Tuning a nanobody against a phage tail protein

The target is a phage tail protein, or possibly one domain of it: MKIKVSQLSNRVHEVKRSNRNMEKMYDLQLMMAKADDIADMEPVEIIKIQRDMLHDSIDFLTTVLGLNKQETEKLGDLEFADTIQAVNYTFERMMGMSDEDIDLAAKKQDASKSKD

The starting binder is a nanobody of 125 residues: QVQLQESGGGTVQPGGSLKLSCSAAPEDASRFKIVGWFRQAPGQEREFVAGIRRAFDITYYADSVKGRFTISRDNAMNAVYLQMNSVKAEDTAVYYCAATTRTVLQPYISLMEYWGQGTQVTVSS

A model of the two together, with the target as the first chain:
Amino acid sequence: MKIKVSQLSNRVHEVKRSNRNMEKMYDLQLMMAKADDIADMEPVEIIKIQRDMLHDSIDFLTTVLGLNKQETEKLGDLEFADTIQAVNYTFERMMGMSDEDIDLAAKKQDASKSKD
Amino acid sequence: QVQLQESGGGTVQPGGSLKLSCSAAPEDASRFKIVGWFRQAPGQEREFVAGIRRAFDITYYADSVKGRFTISRDNAMNAVYLQMNSVKAEDTAVYYCAATTRTVLQPYISLMEYWGQGTQVTVSS
Repeated sequence: MKIKVSQLSNRVHEVKRSNRNMEKMYDLQLMMAKADDIADMEPVEIIKIQRDMLHDSIDFLTTVLGLNKQETEKLGDLEFADTIQAVNYTFERMMGMSDEDIDLAAKKQDASKSKD
Repeated sequence: QVQLQESGGGTVQPGGSLKLSCSAAPEDASRFKIVGWFRQAPGQEREFVAGIRRAFDITYYADSVKGRFTISRDNAMNAVYLQMNSVKAEDTAVYYCAATTRTVLQPYISLMEYWGQGTQVTVSS
């Protein structure tokens, strides 16, 4: 499938839904869900999970999108929140949502601001 | 019943600043995975403004407010804040706090389970 991740570039990426890429997606999703559900985490565990989330997010985007050197350097300069937004968008597209499906789910929040 | 309480709305001049607050009872707030701010201008659909995921305080911003608004939280008071800086006429709207207990990828409006009553922000032109 073809996707564009605006946080990184205007380039269109060919994303394969290979078993390897899907496994990377599921592993990262499970890590993110674990972080959402854990109450009473010890401070050192929180740091380890956040570091691993950042590392795995960068690896996921780099591998799945086939990032070039310029895009990889830009990814390294993003703030964590922007990296997570890029990851979540890539997840939605890999799970079969079109850009139109995503816009509908958001109830066109950005489209209303682009009008008069 | 889960109740979200917004405060801090009012009138502000263009280029000015305003801080909105959203609070809930501690037993409710401890279950929220994402808390967000949404806004609705007259005749417009409600739109996403900003959100914060409790896991690692991951923040989300609409492009129209990024760099001007900052979302944050205070666990001691179980409150979420929206600091609005460099406000513009187009920021005039009713601002709603919303929350979800669900594990979701994005703070989409349809995924929010609980809503506040709203607070008016007016940027005088």

The site is mostly helical. At the start, the binder's CDR2 loop sits against a nonpolar patch that includes target I46, I49, M53, F80 and I84. CDR3 meets the polar target residues Q85, N88 and E92, while CDR1 reaches the target's acidic pair, D36 and D37.

All structures and binding outcomes here are computer predictions, not measurements. Residues are numbered sequentially along each chain, with no antibody numbering scheme. Each step makes a swap in the best design so far, called the incumbent.

Step 1. Q106H changes a CDR3 glutamine that hydrogen bonds to target Q85. With this swap, the binder's predicted affinity for the target falls, and the starting design remains the incumbent. The variant has no reliable modelled pose, so its contacts are unknown. Histidine can also form hydrogen bonds, but its stiffer ring may not put them where glutamine does.

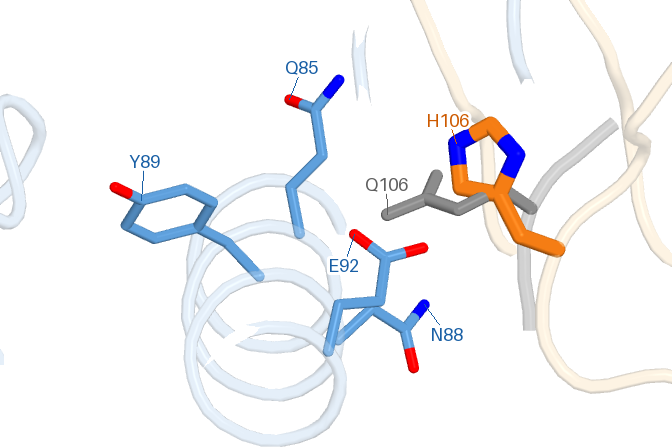
Q106H near target Q85, N88, Y89 and E92, with the old side chain in gray, the new one in orange and target residues in blue. Only one of the repeated predictions is pictured each time, with dashes for its possible hydrogen bonds; the text counts only contacts that most of the models share.

Step 2. I58M replaces a CDR2 isoleucine nestled against target F80, A81 and I84. Set against the incumbent, the variant's predicted affinity comes out far behind, so I58 stays. Where the methionine would sit is uncertain. Both side chains are nonpolar, which suggests that this patch needs the compact, branched shape of isoleucine as well as its greasiness.

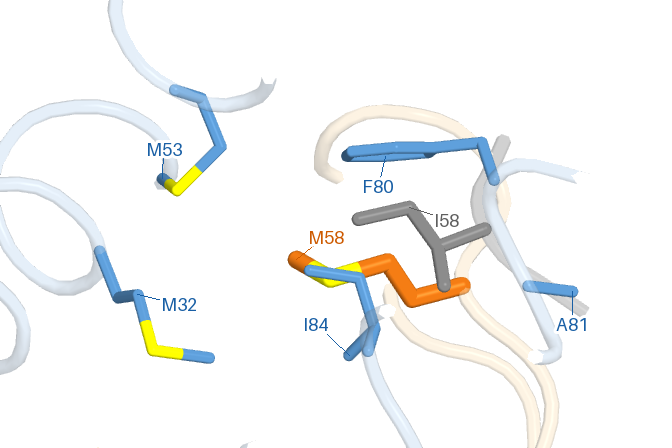
I58M among target M32, M53, F80, A81 and I84.

Step 3. F56Y adds a hydroxyl to the CDR2 ring that lies against target A35, I46, I49, Q50 and M53. The computed verdict is strongly detrimental, and the swap is dropped. No trustworthy pose emerges. A likely reason is that these largely nonpolar surroundings offer the hydroxyl too little room, or no partner to replace the water it must shed.

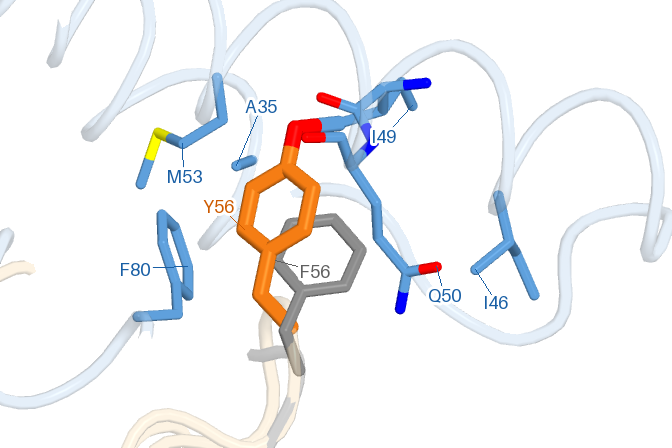
F56Y with target A35, I46, I49, Q50, M53 and F80.

Step 4. F56G removes that same side chain from its place among target I46, I49, M53 and their neighbours. Here's the takeaway: predicted binding deteriorates sharply, and F56 is kept. The variant cannot be placed with confidence, but glycine would presumably leave the nonpolar patch uncovered and make the loop floppier.

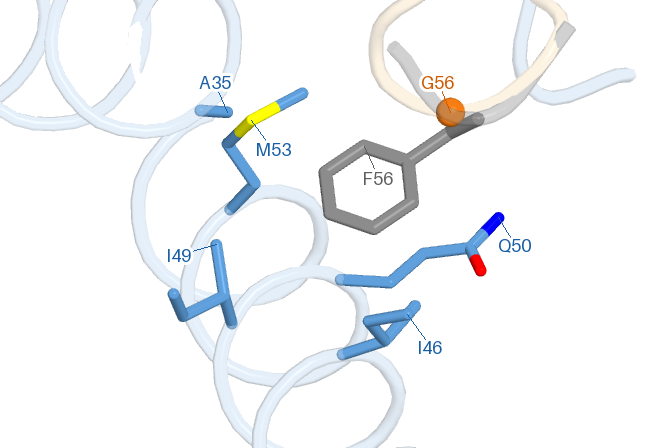
F56G laid onto the incumbent's pose, beside target A35, I46, I49, Q50 and M53.

Step 5. T59S trims a methyl group from a CDR2 threonine that only grazes target A81. This variant is expected to bind the target worse, so the incumbent stands. There is no dependable pose, and the faint original contact does not explain the loss. Threonine's branching may help hold the backbone next to binder I58 in shape.

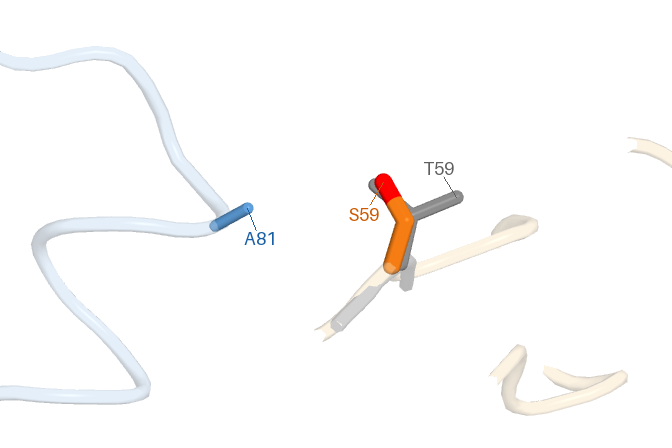
T59S next to target A81.

Step 6. Y60D puts a small, acidic residue in place of a CDR2 tyrosine resting on target Q85. Swapped into the incumbent, it boosts predicted binding and is carried forward. D60 still lies against target Q85 and now hydrogen bonds to it. More hydrogen bonds appear: a backbone one between binder T59 and target Q85, one from binder T103 to target D36, and one from binder Q106 to target E92. Meanwhile, binder R53 and K66 lose their salt bridges to target D36 and D82, and binder L105 no longer leans on target N88. The smaller side chain may let the binder settle differently, with the new bonds outweighing these losses.

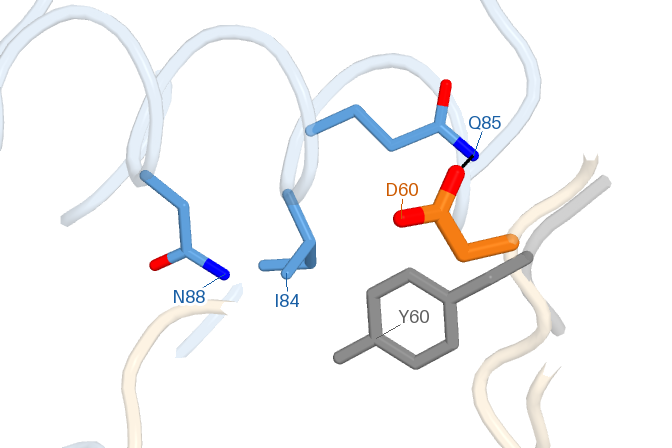
Y60D alongside target I84, Q85 and N88.

Step 7. I109L shifts the branch point of a CDR3 side chain that sits against target K108 in the new incumbent. With this swap, predicted affinity falls steeply, and I109 is retained. The leucine's contacts cannot be read reliably. Since the two residues are the same size, shape probably matters here, perhaps in supporting the fold of CDR3.

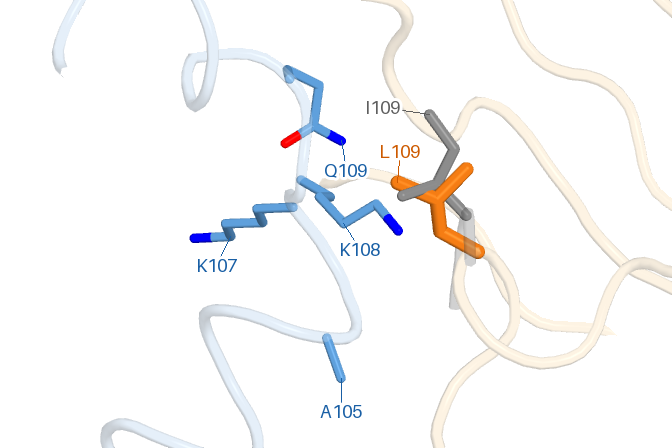
I109L near target A105, K107, K108 and Q109.

Step 8. Y108T shortens a CDR3 residue that hydrogen bonds to target E92 and covers target A105 and A106. The variant's modelled affinity comes out well behind the incumbent's, so the tyrosine stays. No clear pose results. Threonine keeps a hydroxyl, but it is probably too short to reach the glutamate, and it has no flat ring to lay over the alanines.

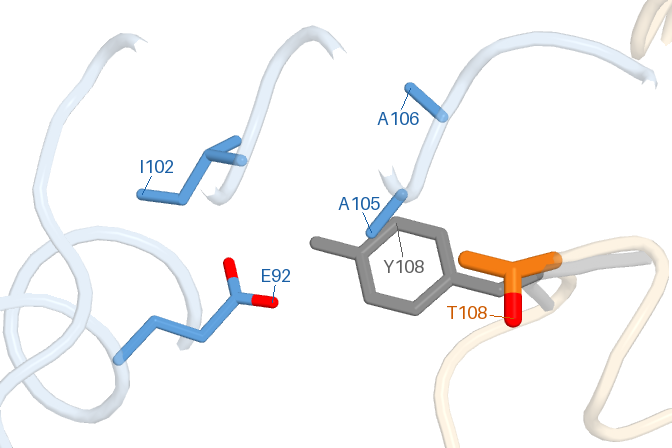
Y108T laid onto the incumbent's pose, with target E92, I102, A105 and A106.

Step 9. F56N puts a polar amide in place of the CDR2 phenylalanine, which now touches target A35, I38, I46, I49, Q50, M53 and F80. The predicted verdict is heavily detrimental, and the incumbent is unchanged. This variant also lacks a credible pose. Taken together, tyrosine, glycine and asparagine suggest that the position needs a side chain that is both large and wholly nonpolar.

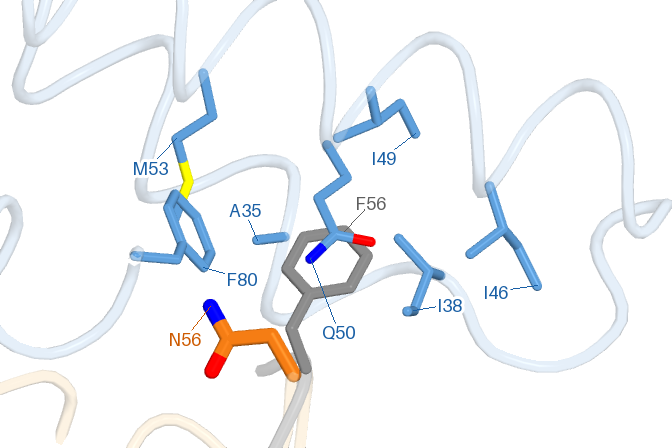
F56N laid onto the incumbent's pose, amid target A35, I38, I46, I49, Q50, M53 and F80.

Step 10. K33Y exchanges a CDR1 lysine lying against target D36 for an aromatic residue. The takeaway is that computed binding deteriorates badly, so K33 remains. The tyrosine's placement is unresolved. A flexible, positively charged side chain plausibly suits target D36 and D37 much better than a bulky neutral ring does.

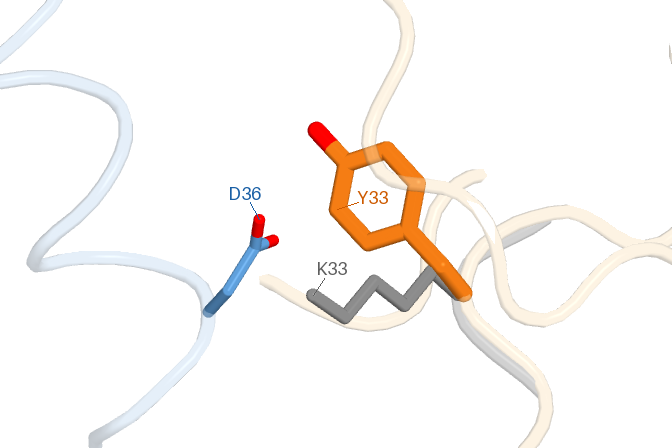
K33Y laid onto the incumbent's pose, next to target D36.

Step 11. S110H enlarges a CDR3 serine that has no lasting contact with the target. So here's the deal: this variant is predicted to bind better, and it becomes the incumbent, with Y60D still in place. H110 rests against target A105 and K108. In the binder's framework, E45 now touches target Q109 and R46 makes a backbone hydrogen bond with it. Binder L105 regains its packing against target N88, although binder T103 loses its hydrogen bond to target D36. The ring seems to span a gap that serine could not, extending the interface toward the target's C-terminal end.

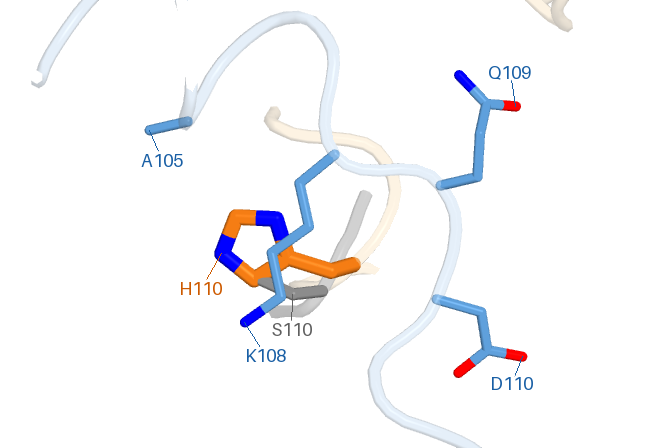
S110H beside target A105, K108, Q109 and D110.

Step 12. H110E trades that histidine, in contact with target A105 and K108, for glutamate. Put into the incumbent, the change impairs modelled binding, and H110 is kept. E110 still touches target K108 but loses A105, and it forms no salt bridge with the lysine. As with serine, the shortfall probably comes from covering less of the target than the ring does.

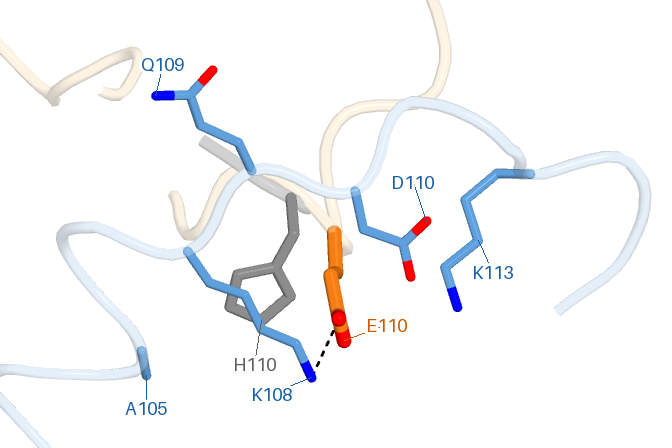
H110E with target A105, K108, Q109, D110 and K113.

Step 13. T103S takes a methyl group off a CDR3 threonine that now merely brushes target D36. With this swap, predicted affinity rises, and T103S joins Y60D and S110H in the incumbent. S103 hydrogen bonds to target D36. Threonine makes such a bond in the step 6 design, so it is capable of it, but the slimmer serine may aim its hydroxyl more easily in the present arrangement.

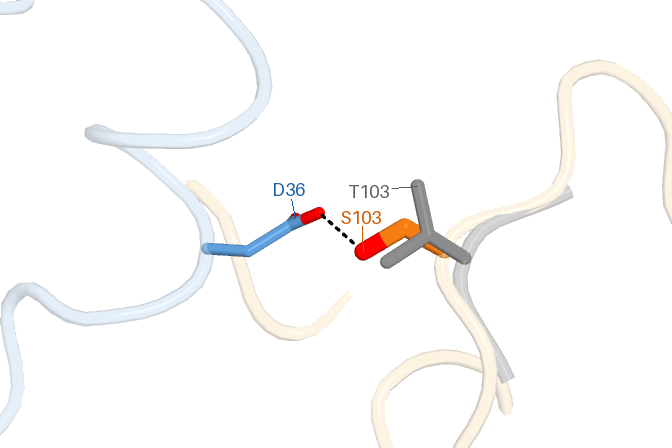
T103S beside target D36.

Step 14. I109W brings a large double ring to a CDR3 position that now makes only light contact with target A106, K108 and Q109. Against the incumbent, the variant's expected affinity comes out far behind, and the swap is discarded. No convincing pose is found. Tryptophan may be too bulky, but leucine also loses here, so the shared cause could be the loss of isoleucine's branch close to the backbone.

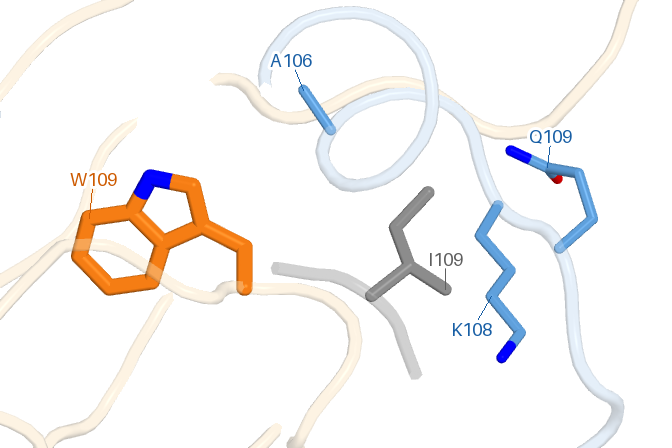
I109W laid onto the incumbent's pose, near target A106, K108 and Q109.

Step 15. Y114K replaces a CDR3 tyrosine that makes no consistent contact with the target. The computed verdict is severely detrimental, so Y114 stays. K114 has no steady contact either. Elsewhere, binder R53 regains its salt bridge with target D36 and binder Y108 presses against target E92, while the hydrogen bonds from binder R46 to target Q109 and from binder Q106 to target E92 disappear. These mixed shifts do not clearly explain so large a drop. The tyrosine may brace CDR3 from within the nanobody.

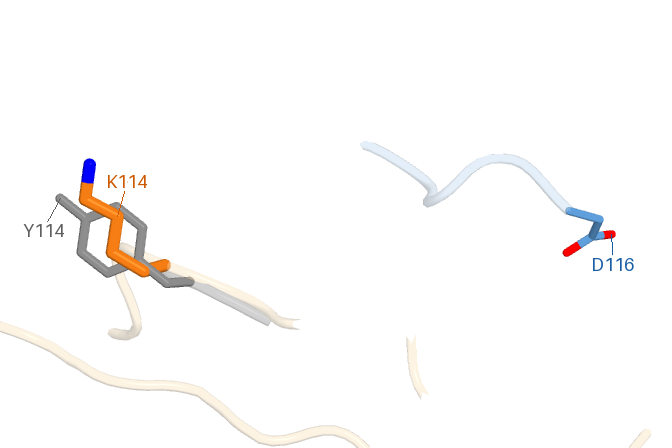
Y114K shown with target D116.

The best design overall carries Y60D, T103S and S110H. It has a confidently modelled interface and is predicted to bind far better than the starting nanobody.

Its sequence is: QVQLQESGGGTVQPGGSLKLSCSAAPEDASRFKIVGWFRQAPGQEREFVAGIRRAFDITDYADSVKGRFTISRDNAMNAVYLQMNSVKAEDTAVYYCAATTRSVLQPYIHLMEYWGQGTQVTVSS

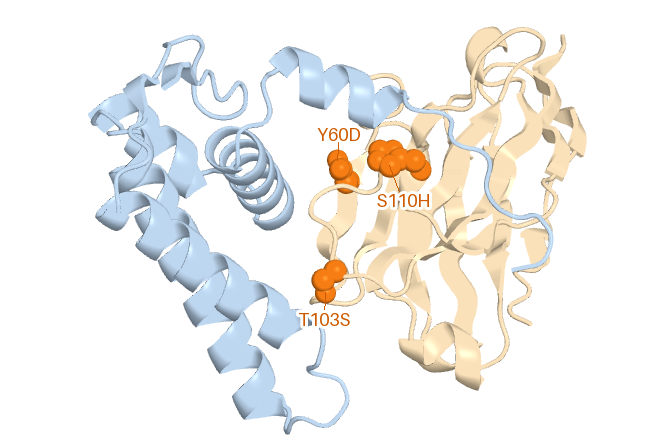
The whole final complex, with the target in pale blue, the binder in pale orange and the side chains changed by Y60D, T103S and S110H as orange spheres.

So what does this target want from a binder? The predictions favor a closely fitted nonpolar anchor in CDR2, with phenylalanine at 56 against target I46, I49, M53 and F80, and isoleucine at 58 against target F80, A81 and I84. Around it they favor well-placed polar side chains: aspartate at 60 for target Q85, serine at 103 for target D36, glutamine at 106 for target E92, and lysine at 33 by the target's acidic pair.

In CDR3 they also favor rings, with tyrosine at 108 reaching target E92, A105 and A106, and histidine at 110 covering target A105 and K108. In the final model, that histidine also hydrogen bonds to the backbone of target A105. Binder L105 contacts target N88 and F91, though no swap tests it.

On the binder's side, the predictions argue against adding polarity or removing bulk at 56, using methionine at 58, shortening 108, or putting a ring at 33 or 106. They also favor keeping T59, I109 and Y114, which touch the target modestly or not at all but may hold the binding loops in shape.